The target was the DUF503 domain-containing protein.

Target sequence: MTVGTCRVELHLAGNTSLKGKRRVVKGIKDRIRGRFNVSVAEVDRLDEWQRATLGIACISNNARLVDETLTKVVNLIEADADALILDYEIDLMTQ

Starting minibinder sequence: MLTADEARKLVLKEIMRRAGDDIRIRKQKLLDIWRDGDNWVAEIELVYKAVGSDWQVVARYHGIVTPEGEVSYELLEQRERPAPQ

Co-folded model of the target and the binder:
Amino acid sequence: MTVGTCRVELHLAGNTSLKGKRRVVKGIKDRIRGRFNVSVAEVDRLDEWQRATLGIACISNNARLVDETLTKVVNLIEADADALILDYEIDLMTQ
Amino acid sequence: MLTADEARKLVLKEIMRRAGDDIRIRKQKLLDIWRDGDNWVAEIELVYKAVGSDWQVVARYHGIVTPEGEVSYELLEQRERPAPQ
Repeated sequence: MTVGTCRVELHLAGNTSLKGKRRVVKGIKDRIRGRFNVSVAEVDRLDEWQRATLGIACISNNARLVDETLTKVVNLIEADADALILDYEIDLMTQ
Repeated sequence: MLTADEARKLVLKEIMRRAGDDIRIRKQKLLDIWRDGDNWVAEIELVYKAVGSDWQVVARYHGIVTPEGEVSYELLEQRERPAPQ
């Protein structure tokens, strides 16, 4: 059993309100959930207008599938025009 | 009129372009960024592996971006570690 996590720090360039941030972040989360079998949530910086921290988790009996899924999630976020990835880290744990 | 965010993105893009297509990034982190004259200077940690490799590379880079968007970078240090199974 492999559990993978990804923590992503985002900058929301051009956003001017907390309402605008919530709309951008919701859109990103919805697209991730719509394409991938993963859990995704905003896990930090909830009250900052131009920053968001997303947490993503994936589980499978196939470690390469977990790796590929999280990599594809990062690529989907990188393609988003309303958010810039500042930092991220992927961790895989096999039990 | 490059911003710090644009400058770090340009450095990362150039590092990735030269690294080739068969790598998997595990961590990407800005360690520091500052102005040096008209240039942006960035230090970046990158952790990656080649597809099919049992090893990760942990690398630290020093990148410079001119006001015109020209990028140069230097590998300051690197080490290998076992990839998680």

All structures were predicted, and all changes in binding were computed from them rather than measured.

## Design 1: K49R

K49R, in strand 2 of the binder, left predicted binding essentially unchanged. Lys49 had only grazed target Asp67, and arginine made no persistent contact, suggesting that neither side chain contributed much. The starting sequence remained the current lead.

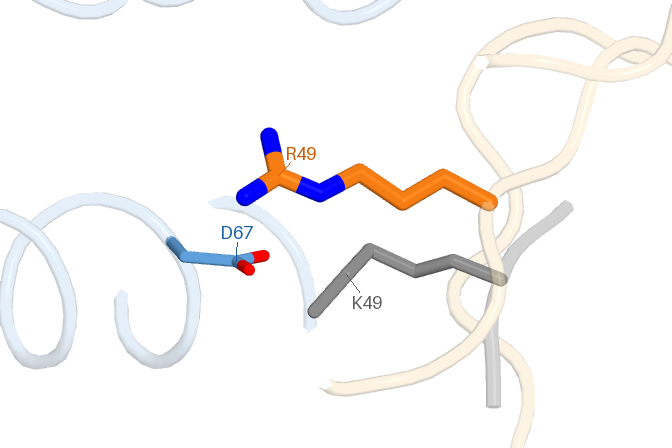
K49R near target Asp67, with the old side chain in gray, the new one in orange and the target in blue. These views use one predicted model apiece and draw its polar contacts as dashes; the text follows the consensus of the predictions, so the two can differ.

## Design 2: K27N

The strand 1 edit K27N lowered predicted affinity and was not kept. Binder Lys27 had rested against target Glu89, where a long, positive side chain suits an acidic neighbor. Asparagine is shorter and neutral, but the variant could not be placed reliably on the target, so the cause remained uncertain.

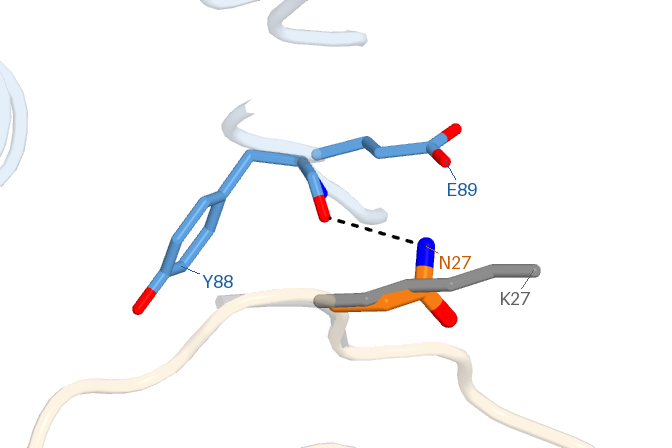
K27N with target Tyr88 and Glu89.

## Design 3: Q28M

With Q28M, also in strand 1, predicted binding was greatly improved. Binder Gln28 had lain against target Tyr88 and shared a backbone hydrogen bond with it. Methionine preserved both interactions and also reached target Ile85, so the gain probably came from fitting a flexible, nonpolar side chain against a hydrophobic patch.

In binder helix 1, Arg8 exchanged a hydrogen bond to the target Leu86 backbone for a salt bridge with Glu78 and contact with Leu84. Binder Lys9 gained a hydrogen bond to the target Glu78 backbone. Binder Arg26 no longer packed against target Ile90, and binder Leu30 lost its hydrogen bond to target Asp87. Q28M became the current lead.

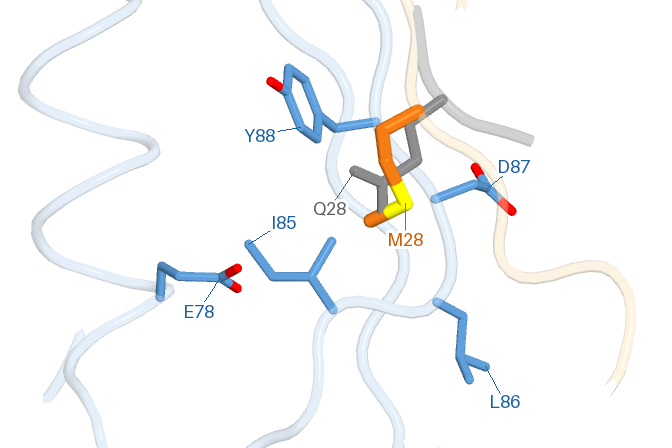
Q28M with target Glu78 and the stretch from Ile85 to Tyr88.

## Design 4: Q56E

Adding Q56E in strand 3 made no appreciable difference to predicted affinity. Neither glutamine nor glutamate engaged the target consistently, and the loss of contact between binder Arg8 and target Leu84 had no evident cost. The edit was not carried forward.

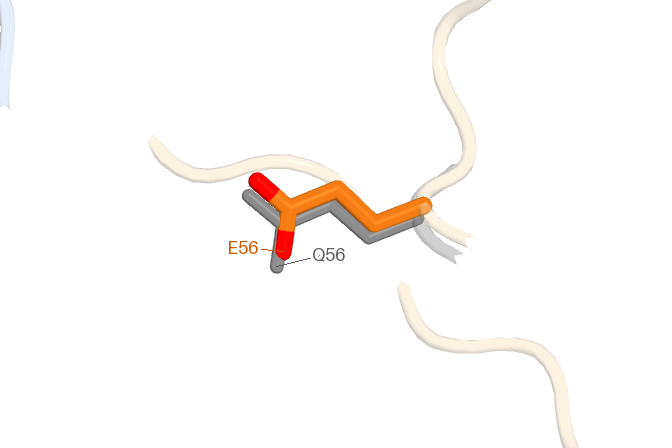
Q56E, with no target residue close enough to be drawn.

## Design 5: R24E

R24E, in strand 1, came out behind the current lead in the prediction and was dropped. Binder Arg24 had made marginal contact with target Asp67, whereas glutamate lay against it, bringing negative charges together. Repulsion was the likely cause, apparently outweighing the renewed packing of binder Arg26 against target Ile90.

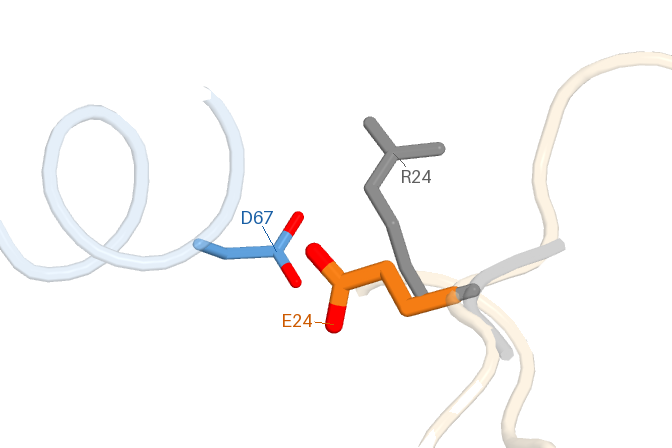
R24E beside target Asp67.

## Design 6: D5L

Predicted binding stayed about level after D5L in helix 1. Leucine leaned on target Leu84 just as aspartate had, so greater hydrophobicity seemed to offer little here. The current lead kept Asp5.

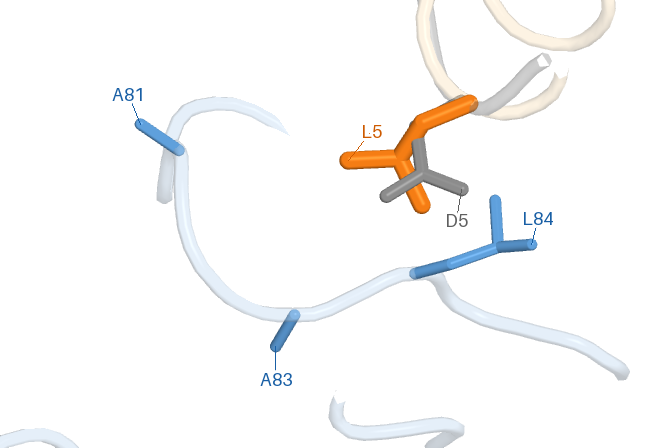
D5L with target Ala81, Ala83 and Leu84.

## Design 7: R8P

The helix 1 edit R8P left the modelled interaction about as strong as before and was not retained. Binder Arg8 had formed a salt bridge with target Glu78 and rested on Leu84, while proline only brushed Leu84. Binder Lys9, however, gained contact with target Leu84 and a hydrogen bond to the Ala83 backbone. These may have offset the losses and any strain that proline placed on the helix.

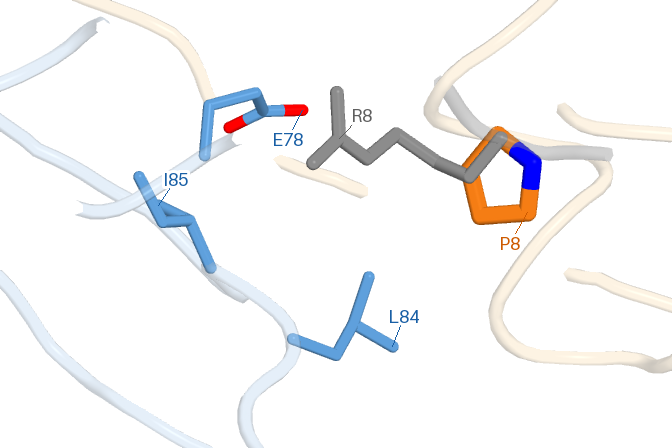
R8P with target Glu78, Leu84 and Ile85.

## Design 8: R24K

R24K came out roughly even with the current lead in the prediction, and Arg24 stayed. Both side chains were positive and only skimmed target Asp67. Together with R24E, this suggested that charge mattered more than shape at this strand 1 position.

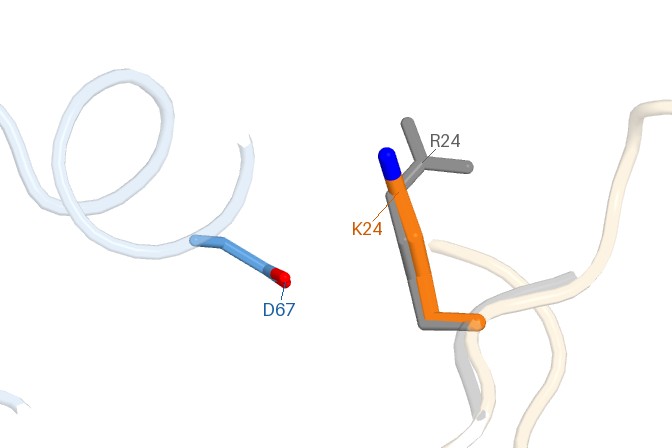
R24K beside target Asp67.

## Design 9: M28K

Predicted affinity was much lower with M28K in strand 1. Lysine kept the backbone hydrogen bond and packing with target Tyr88 and formed a salt bridge with Glu78, but lacked methionine's contact with Ile85. Binder Arg8 and Lys9 both lost their interactions with target Glu78, although Lys9 picked up contact with target Leu84. The new charge thus appeared to sacrifice hydrophobic packing while competing for a partner already in use. Met28 was retained.

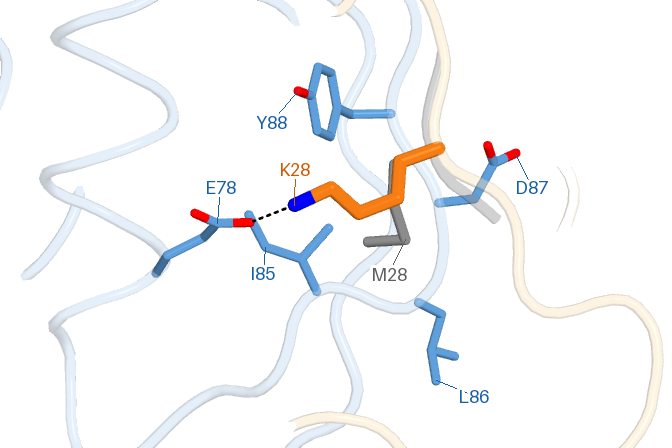
M28K with target Glu78 and the stretch from Ile85 to Tyr88.

## Design 10: D5N

D5N had little effect on predicted binding and was not adopted. Asparagine sat against target Leu84, as aspartate and leucine had. This helix 1 position therefore seemed to tolerate acidic, neutral polar and nonpolar side chains alike.

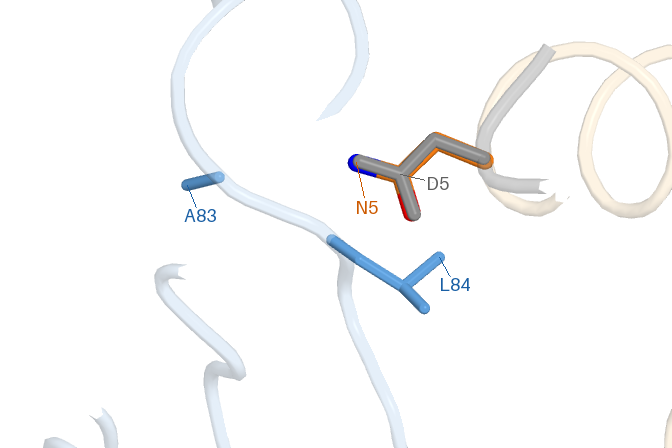
D5N with target Ala83 and Leu84.

## Design 11: R26Q

The design carrying R26Q in strand 1 was expected to be a much weaker binder. Glutamine maintained the backbone hydrogen bond with target Ile90 but could not replace arginine's salt bridge with Asp67. Binder Arg8 also lost contact with target Leu84, but that had happened without penalty in design 4, leaving the missing charge pair as the likelier cause. The current lead kept Arg26.

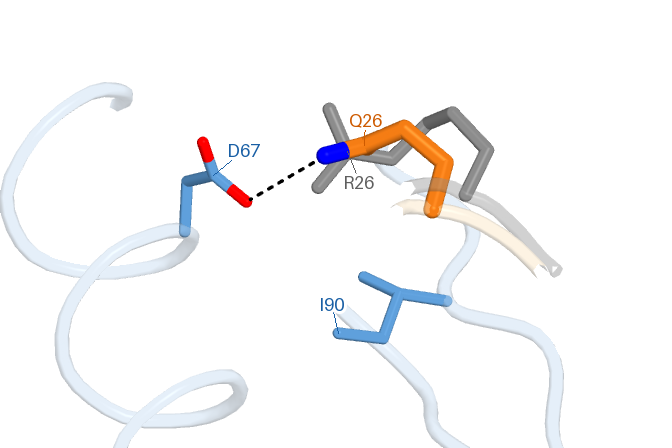
R26Q with target Asp67 and Ile90.

## Design 12: K9F

The modelled interaction got weaker with K9F in helix 1, and the edit was discarded. Binder Lys9 had lain against target Glu78 and donated hydrogen bonds to the backbones of Glu78 and Asp80. Phenylalanine, whose side chain has no such donor, settled on target Leu84, and the binder shifted position.

Binder Arg8 lost its hold on target Glu78 and Leu84, while binder Asp5 left Leu84 for target His11 and Arg51. The new arrangement apparently failed to make up for the polar contacts lost around Glu78.

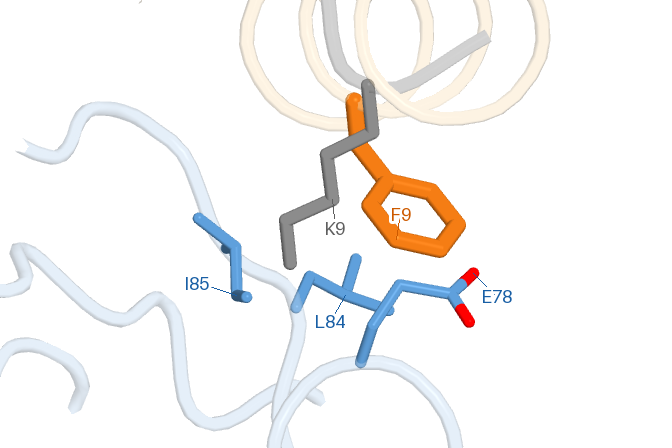
K9F with target Glu78, Leu84 and Ile85, with the old binder superimposed on the new pose.

## Design 13: M28P

M28P sharply reduced predicted binding and was not kept. Binder Met28 had contacted target Ile85 and Tyr88 and paired with the Tyr88 backbone. Proline lacks a backbone amide hydrogen and fits poorly in a strand, so it may have disrupted that pairing. No dependable model of the complex was available to confirm this.

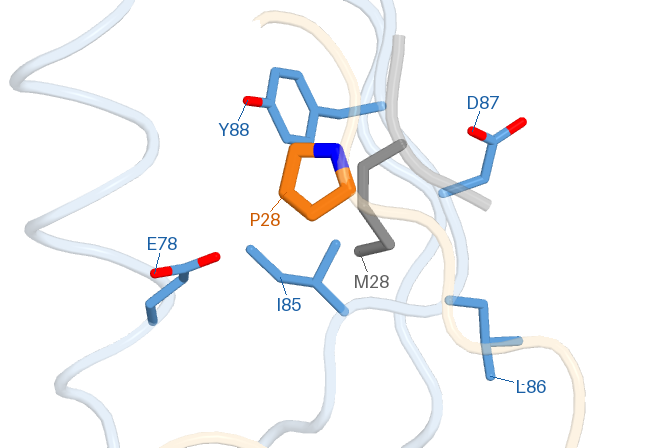
M28P with target Glu78 and the stretch from Ile85 to Tyr88.

## Design 14: L12N

L12N, in helix 1, came out ahead in the prediction. Binder Leu12 had scarcely reached target Glu78, whereas asparagine formed hydrogen bonds with Glu78 and the Ile85 backbone. A small amide probably suited these polar groups better than a hydrocarbon side chain did.

Binder Lys9 gained a salt bridge with target Glu78 as binder Arg8 lost its own, and Lys9 also bonded to the target Ala83 backbone. Binder Asp5 gained a hydrogen bond to target His11, while binder Leu30 lost its packing against target Leu86. Q28M+L12N became the current lead.

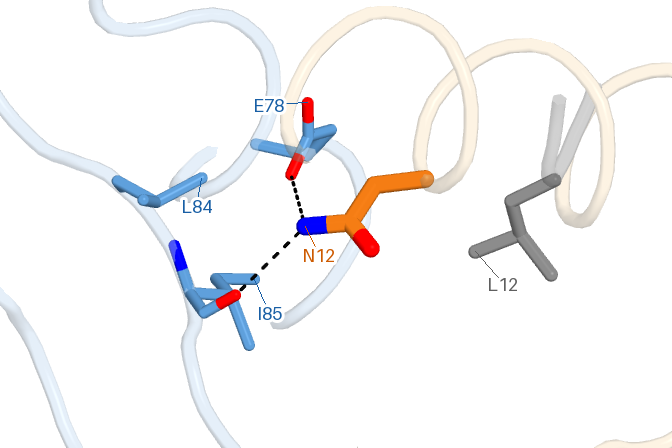
L12N with target Glu78, Leu84 and Ile85.

## Design 15: R8A

Predicted affinity was higher after R8A in helix 1. Alanine preserved arginine's contact with target Leu84. Elsewhere, binder Met16 lost contact with target Tyr88 and binder Leu30 lost a hydrogen bond to target Asp87, so the contacts did not explain the gain.

Arginine may have become dispensable once it no longer paired with Glu78, and alanine favors a helix. Proline does not, which could account for the neutral result of R8P, although that edit was made on a different lead. Q28M+L12N+R8A became the current lead.

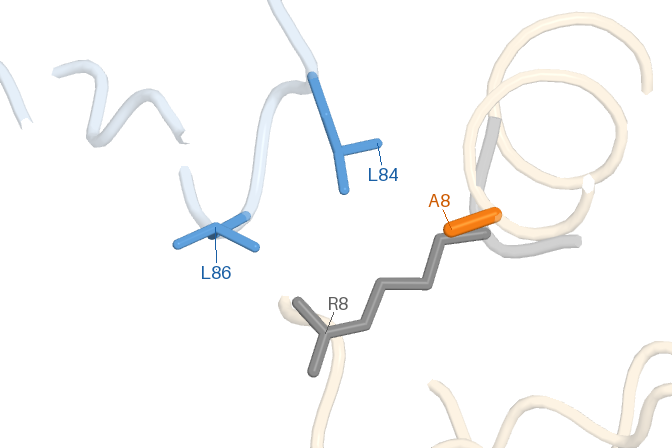
R8A with target Leu84 and Leu86.

## Design 16: Q85Y

At the binder's C terminus, Q85Y left predicted binding practically unchanged. Glutamine had lightly touched target Leu92 and Met93. Tyrosine lay against target Asp91 and Leu92 and formed a hydrogen bond to the Ile90 backbone, but the cost of ordering a loose chain end may have cancelled any benefit. The edit was not carried forward.

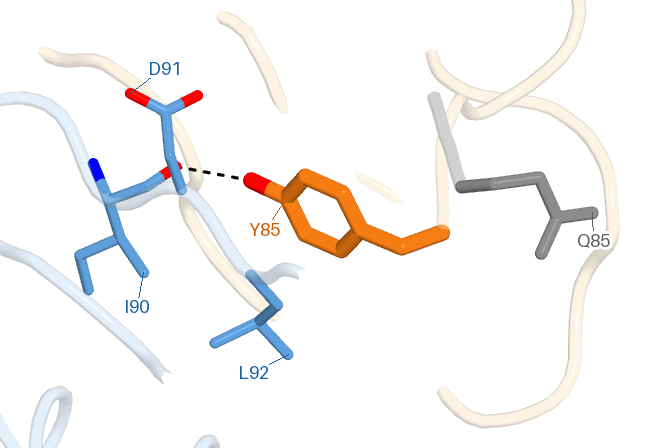
Q85Y with target Ile90, Asp91 and Leu92.

## Design 17: R26K

With R26K in strand 1, the design was expected to bind about as well as the current lead, which kept Arg26. Lysine reproduced both the salt bridge with target Asp67 and the backbone hydrogen bond with Ile90. Set against R26Q, this pointed to positive charge as the important property.

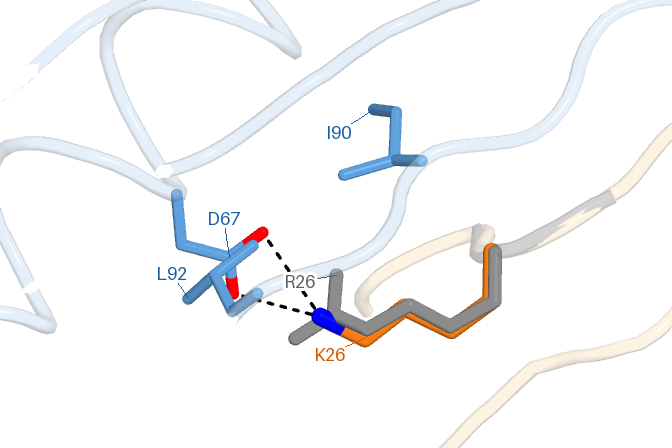
R26K with target Asp67, Ile90 and Leu92.

## Final design and target preferences

The best design overall was Q28M+L12N+R8A, with much higher predicted affinity than the starting sequence and a confidently modelled interface.

Final sequence: MLTADEAAKLVNKEIMRRAGDDIRIRKMKLLDIWRDGDNWVAEIELVYKAVGSDWQVVARYHGIVTPEGEVSYELLEQRERPAPQ

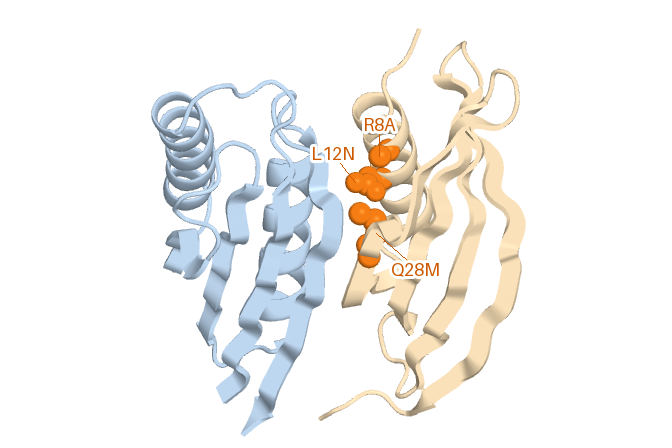
The final complex, with the target in pale blue, the binder in pale orange and the side chains changed by Q28M+L12N+R8A as orange spheres.

The predictions favored a binder whose strand 1 paired with the target's strand, with backbone hydrogen bonds from binder positions 26, 28 and 30 to target Ile90, Tyr88 and Leu86, respectively. Along this binder strand, they favored nonpolar methionine at 28 beside target Tyr88, arginine or lysine at 24 and 26 facing target Asp67, and lysine at 27 against target Glu89.

In binder helix 1, they favored the hydrogen bond donors Lys9 and Asn12, which engaged target Glu78 and the nearby backbone, together with a small Ala8 against target Leu84. The edits tried at binder positions 5, 49, 56 and 85 made little difference. Predicted binding was best served by avoiding a negative charge at 24, loss of the positive charge at 26, asparagine at 27, lysine or proline at 28, and bulky nonpolar side chains at 9 and 12.